The binder covers a patch of strands and loops on a cold shock protein from Bifidobacterium. Aromatic and aliphatic side chains lie exposed there, with a short helical turn on one side and a polar loop on the other. The starting design, a 67-residue minibinder, lays two helices across this surface.

Target sequence: MPSGRIRWFDAKKGYGFIAGDDGKDVFLPQTALPQGVRNPRKGAKVEYSVIEGNRGQVAMGVTMVASAPSLVKATRPKPDDMAAIVEDLIKLLDSAGNGLRRHRYPSSADSRKLATLLRAVADDFDVQD

Starting binder: SLSKKEQMNLLTDEFKREFPKLMKRIARMRRENEGSEDEEAVERRIARMQRRFQAKFMRKKLAIENQ

Every structure and outcome here comes from computational prediction rather than measurement, so real binding may differ. Each mutant is made from the best design so far and compared with it, and the swapped residues always belong to the binder.

## Phe19 to Gln

Phe19, on the binder's first helix, rests against the target's Tyr15, Phe27 and Pro29. With Gln in its place, predicted affinity falls sharply, and Phe stays. The mutant cannot be placed on the target with any confidence, so its contacts are unknown. A polar amide is probably a poor substitute for a flat, nonpolar ring among these cyclic side chains.

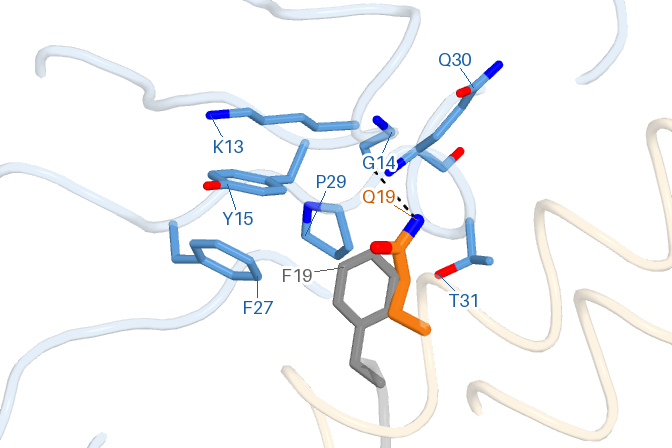
Phe19 to Gln near the target's Tyr15, Phe27 and Pro29, with the old side chain in gray, the new one in orange and target residues in blue. Each close-up shows one of several predicted models, with close polar atoms joined by dashes; only those that persist from model to model count as bonds in the text.

## Lys61 to Gln

On the second helix, Lys61 lies across the target's Ile51 and Met60. Changing it to Gln is computed to be unfavorable, and the swap is dropped. Gln still touches Ile51 and adds a hydrogen bond to the backbone of the target's Val50, but loses Met60. The new bond apparently does not make up for lysine's long carbon chain or its charge.

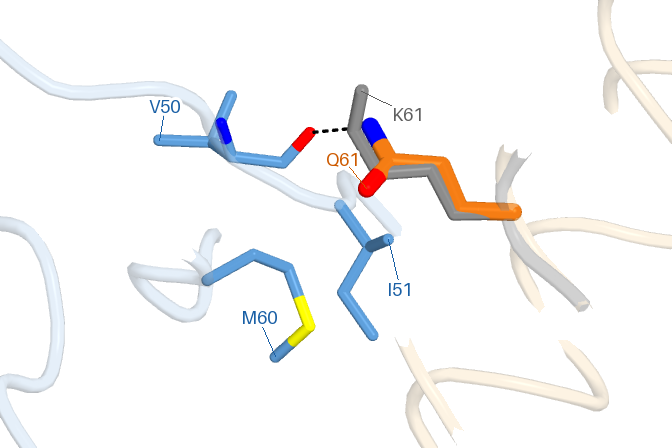
Lys61 to Gln, beside the target's Val50, Ile51 and Met60.

## Arg30 to Lys

Arg30, on the first helix, sits near the target's Arg38, putting like charges close together. Lys leaves predicted affinity about where it was, so Arg remains. The new side chain makes no lasting contact with the target, which suggests that the apparent repulsion costs little.

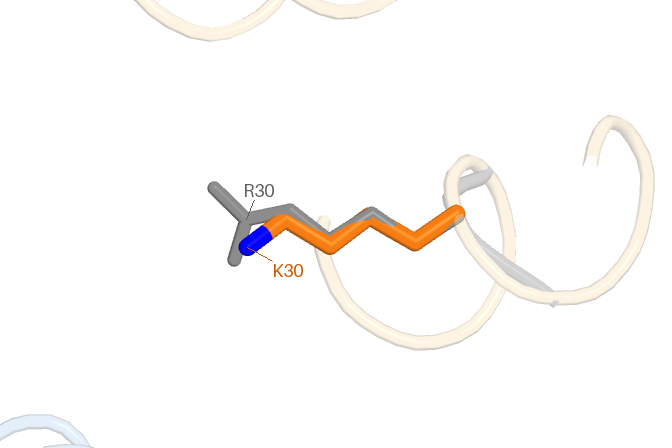
Arg30 to Lys, with no target residue near enough to be drawn.

## Lys16 to Phe

Lys16, also on the first helix, forms a hydrogen bond with the backbone of the target's Arg55. Predicted affinity rises when it becomes Phe, and this mutant is now the best design so far. The ring gives up the hydrogen bond and settles against the target's Phe27, Arg55 and Val58. A nonpolar side chain likely suits this spot better than a positive charge right next to an arginine.

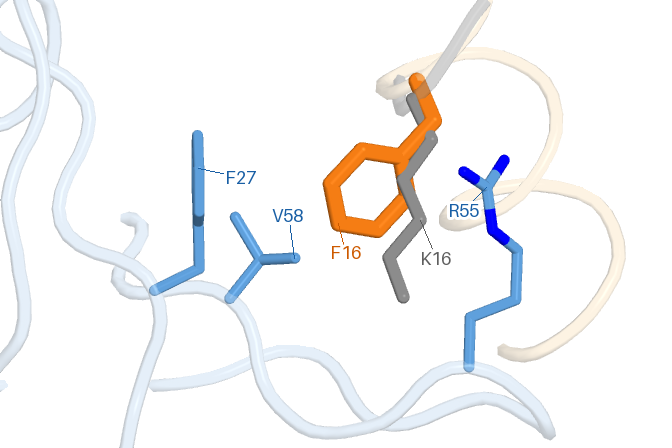
Lys16 to Phe, with the target's Phe27, Arg55 and Val58.

## Lys61 to Tyr

Here Lys61, which spans the target's Ile51 and Met60, becomes Tyr. Predicted affinity falls, and Lys is retained. Tyr touches Ile51 but not Met60. Elsewhere the binder's Asn9 gains a hydrogen bond to the target's Asn54, and its Thr12 reaches Ile51, without rescuing the mutant. A rigid ring may follow this surface less well than a flexible chain does.

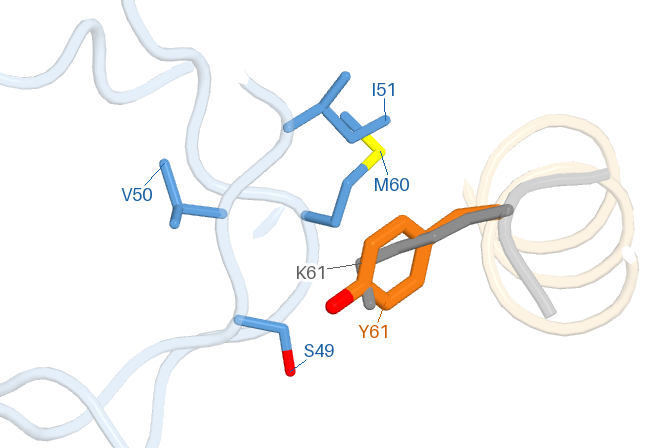
Lys61 to Tyr, near the target's Val50, Ile51 and Met60.

## Phe19 to Tyr, Ile26 to Phe and Phe53 to His

Phe19 contacts the target's Tyr15, Phe27 and Pro29, Ile26 on the same helix only grazes the target's Gln30, and Phe53 on the second helix leans on its Thr31. Together the three swaps leave predicted affinity essentially unchanged, and none is kept.

Tyr19 holds on to Phe27 and Pro29, trades Tyr15 for Thr31, and hydrogen bonds to the backbones of the target's Gly14 and Gln30. Phe26 still only brushes Gln30, while His53 nearly loses Thr31. Position 19 seems to tolerate another aromatic ring, although gains and losses could be canceling out.

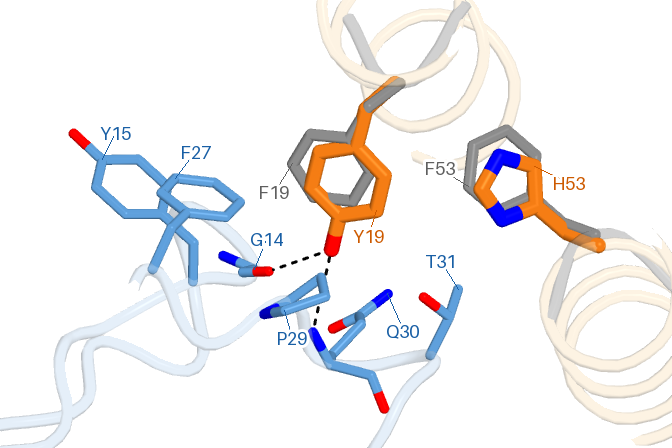
Phe19 to Tyr and Phe53 to His, around the target's Gly14, Tyr15, Phe27, Pro29, Gln30 and Thr31.

## Gln50 to Leu

Gln50, on the second helix, sits against Gln30 and Thr31 in the target's helical turn. The swap to Leu is computed to be favorable and is carried forward. Leu touches the same residues, while the binder's Met23 loses contact with Gln30. The contacts alone do not explain the gain. Leu may be easier to bury than an amide, and it also tends to stabilize helices.

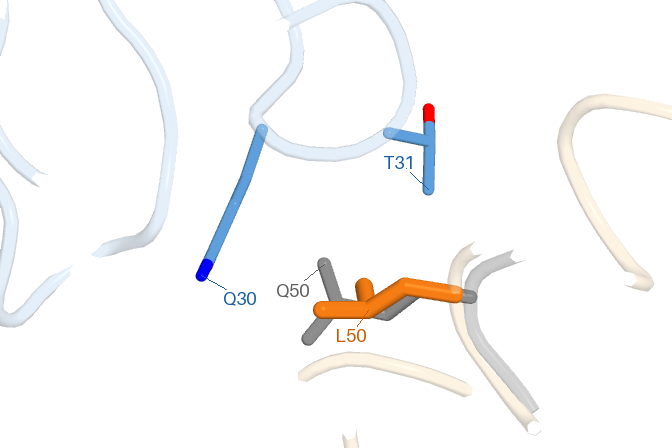
Gln50 to Leu, against the target's Gln30 and Thr31.

## Gln54 to Glu

One helical turn along, Gln54 touches the target's Thr31. With Glu there, predicted affinity rises, giving a new best design so far. Glu keeps Thr31, adds the target's Met60 and hydrogen bonds to the backbone of its Gly61. A carboxylate is a strong acceptor for a backbone NH, which plausibly accounts for the gain.

The first helix adjusts too. The binder's Thr12 trades its hydrogen bond to the target's Gly53 for contact with Ile51 and Glu52, while the binder's Met8 and Phe15 let go of Ile51 and Met60, respectively.

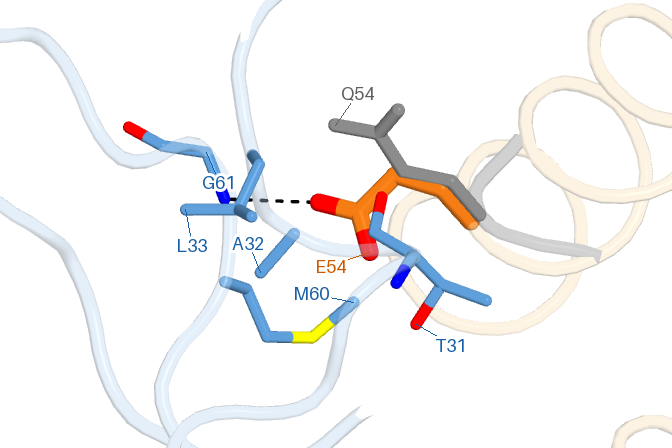
Gln54 to Glu, among the target's Thr31, Ala32, Met60 and Gly61.

## Leu62 to Arg

Leu62, near the end of the second helix, has no consistent partner on the target. Arg makes no real difference to predicted affinity and is not adopted. It finds no partner either, so this position probably has little to do with the interface.

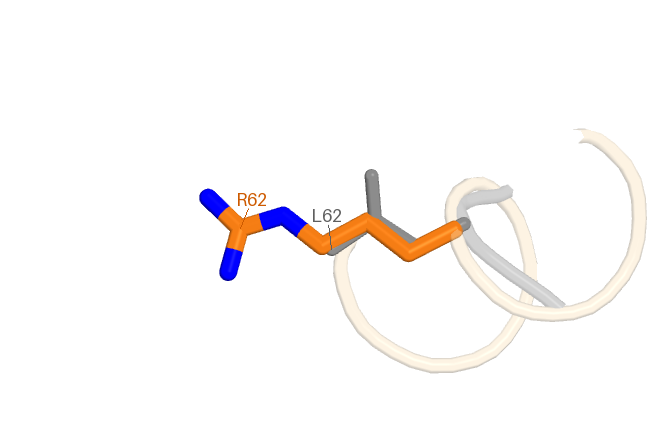
Leu62 to Arg, with no target residue close enough to appear.

## Phe19 to Ser

In the best design so far, Phe19 meets the target's Tyr15, Phe27, Pro29 and Thr31. Ser is computed to be strongly unfavorable and is discarded. It makes no stable contact with the target, and the binder's Thr12 and Met23 also lose the target's Glu52 and Gly14, respectively. Taken with the Gln and Tyr mutants, this points to a need for an aromatic ring to fill the space.

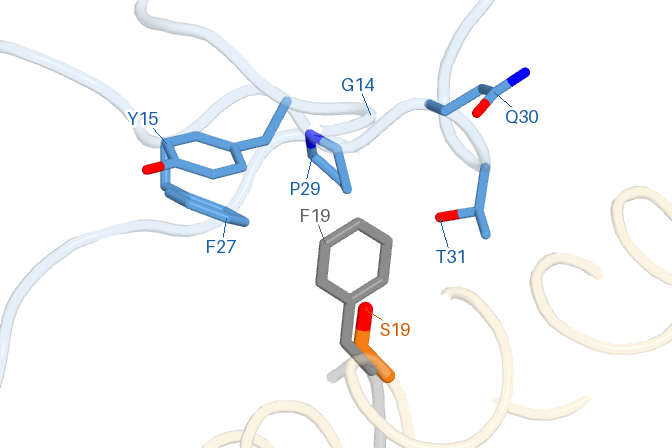
Phe19 to Ser, facing the target's Tyr15, Phe27, Pro29 and Thr31.

## Thr12 to Ser, Asp13 to Glu and Lys21 to Arg

All three positions are on the first helix. Thr12 lies along the target's Ile51, Glu52 and Gly53, Asp13 only just reaches its Arg55, and Lys21 makes no regular contact. Predicted affinity rises for the combination, and all three swaps are kept.

Glu13 forms a salt bridge with Arg55, presumably helped by its extra length. Ser12 only skims the target's Ile51, Gly53 and Val58, while the binder's Met8 now rests on Ile51 and Glu52. Arg21 stays out of the interface. The salt bridge is a tempting explanation, but no swap is tested alone, so the credit cannot be divided.

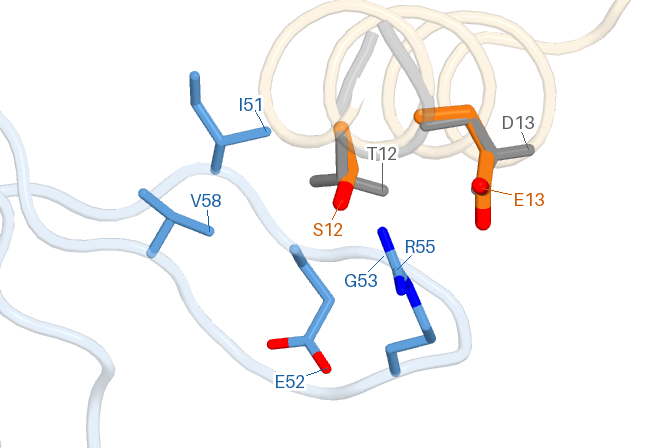
Thr12 to Ser and Asp13 to Glu, by the target's Ile51, Glu52, Gly53, Arg55 and Val58.

## Glu54 to Lys

Glu54 touches the target's Thr31 and Met60 and hydrogen bonds to its Gly61 backbone. Reversing the charge with Lys makes predicted affinity fall steeply, so Glu stays. Lys keeps only Thr31. The binder's Met8 and Met23 lose their contacts, although its Phe15 and Phe57 pick up the target's Met60 and Ile51. Lysine's charged amine cannot accept a hydrogen bond, and the order of Glu, then Gln, then Lys fits a site that prefers a good acceptor.

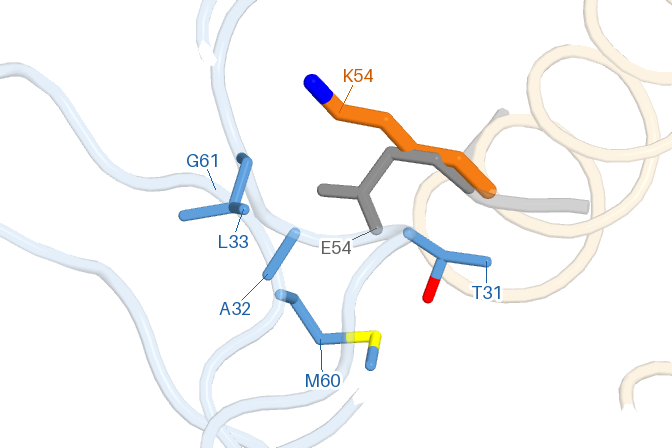
Glu54 to Lys, near the target's Thr31, Met60 and Gly61.

## Phe16 to Ile

Phe16 nestles against the target's Phe27, Arg55 and Val58. Predicted affinity holds roughly steady with Ile, and Phe is left in place. Ile touches only Arg55, so the ring's other contacts appear dispensable. The earlier gain may owe more to replacing Lys with something nonpolar than to the ring itself.

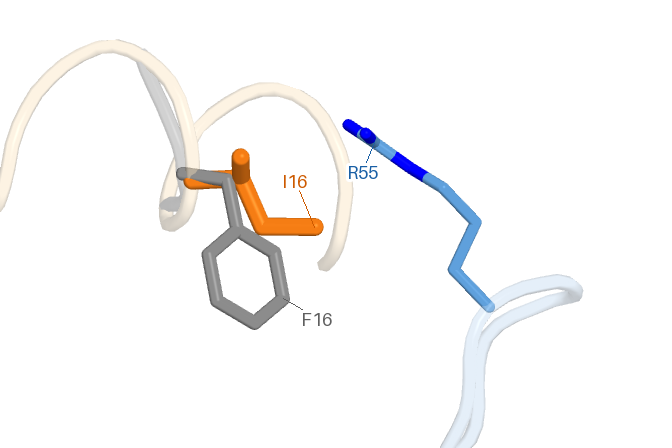
Phe16 to Ile, next to the target's Arg55.

## Arg30 to Glu

Arg30 still sits close to the like charge of the target's Arg38. The swap to Glu is computed to be about neutral and is not carried forward. Glu30 does form a salt bridge with Arg38, but the binder's Glu43 loses its own bridge to that residue. One partner seems simply to replace another.

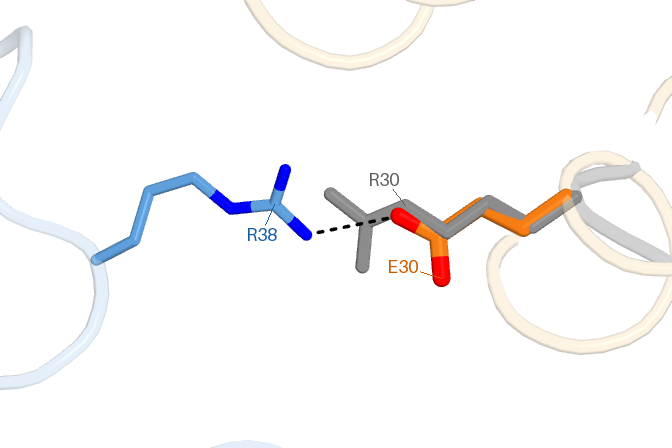
Arg30 to Glu, beside the target's Arg38.

## Lys61 to Thr

Lys61 now runs along the target's Val50 and Ile51. Predicted affinity falls with Thr, and the swap is set aside. The short side chain touches only the target's Met60. The binder's Phe57 gains Ile51, but its Met8 loses both Ile51 and Glu52. Gln, Tyr and Thr all lack lysine's long flexible chain and positive charge, so either feature could be what matters.

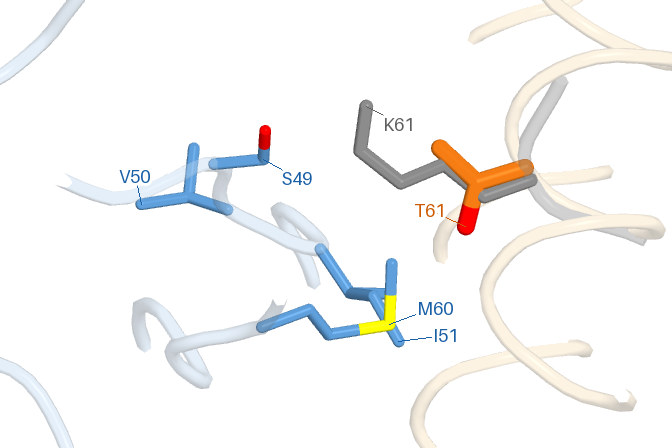
Lys61 to Thr, with the target's Val50, Ile51 and Met60.

## Phe15 to Trp

Phe15, on the first helix, sits on the target's Phe27, Pro29 and Val58. Trp is computed to be highly unfavorable, so Phe is kept. The larger ring touches the same residues, but its neighbors suffer: the binder's Phe16 loses the target's Phe27, Met8 loses Glu52 and Met23 loses Gly14, while Phe57 gains Ile51. The extra bulk probably nudges the helix out of its close fit.

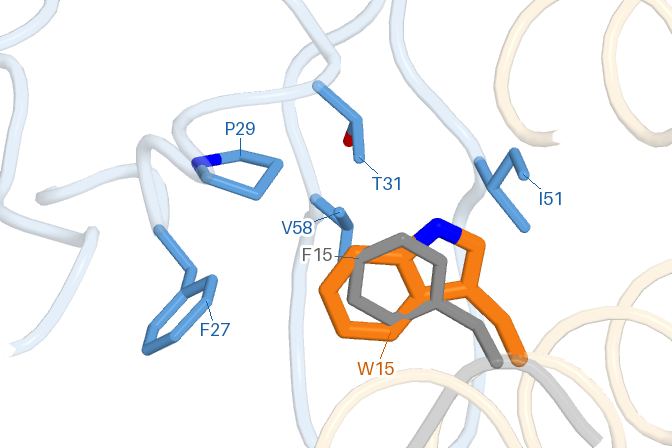
Phe15 to Trp, over the target's Phe27, Pro29 and Val58.

## What this target wants from a binder

The best design overall carries Thr12 to Ser, Asp13 to Glu, Lys16 to Phe, Lys21 to Arg, Gln50 to Leu and Gln54 to Glu. Its predicted affinity is far above that of the starting design, and its interface is modelled with confidence.

Final binder: SLSKKEQMNLLSEEFFREFPRLMKRIARMRRENEGSEDEEAVERRIARMLRRFEAKFMRKKLAIENQ

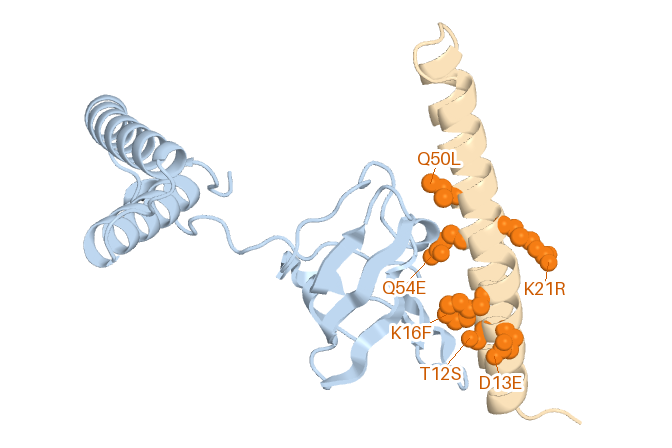
The whole final complex, with the target in pale blue, the binder in pale orange and side chains that differ from the start as orange spheres.

The predictions favor an aromatic core, with the binder's Phe15 and Phe19 covering the target's Tyr15, Phe27, Pro29 and Val58. Position 15 does much better with Phe than with the bulkier Trp. Position 19 may accept Tyr, but polar side chains without a ring are to be avoided. Beside this core, position 16 prefers a nonpolar residue, either Phe or Ile.

On the second helix, the predictions favor Leu50 against the target's Gln30 and Thr31, and an acidic residue at 54 that can reach the target's Gly61 backbone, where Lys is very costly. At 61, beside the target's Ile51, Lys beats every alternative tried. Glu13, paired with the target's Arg55, is supported only as part of a combination. Swaps at binder positions 30 and 62 change little, and an added hydrogen bond or salt bridge does not by itself ensure higher predicted affinity.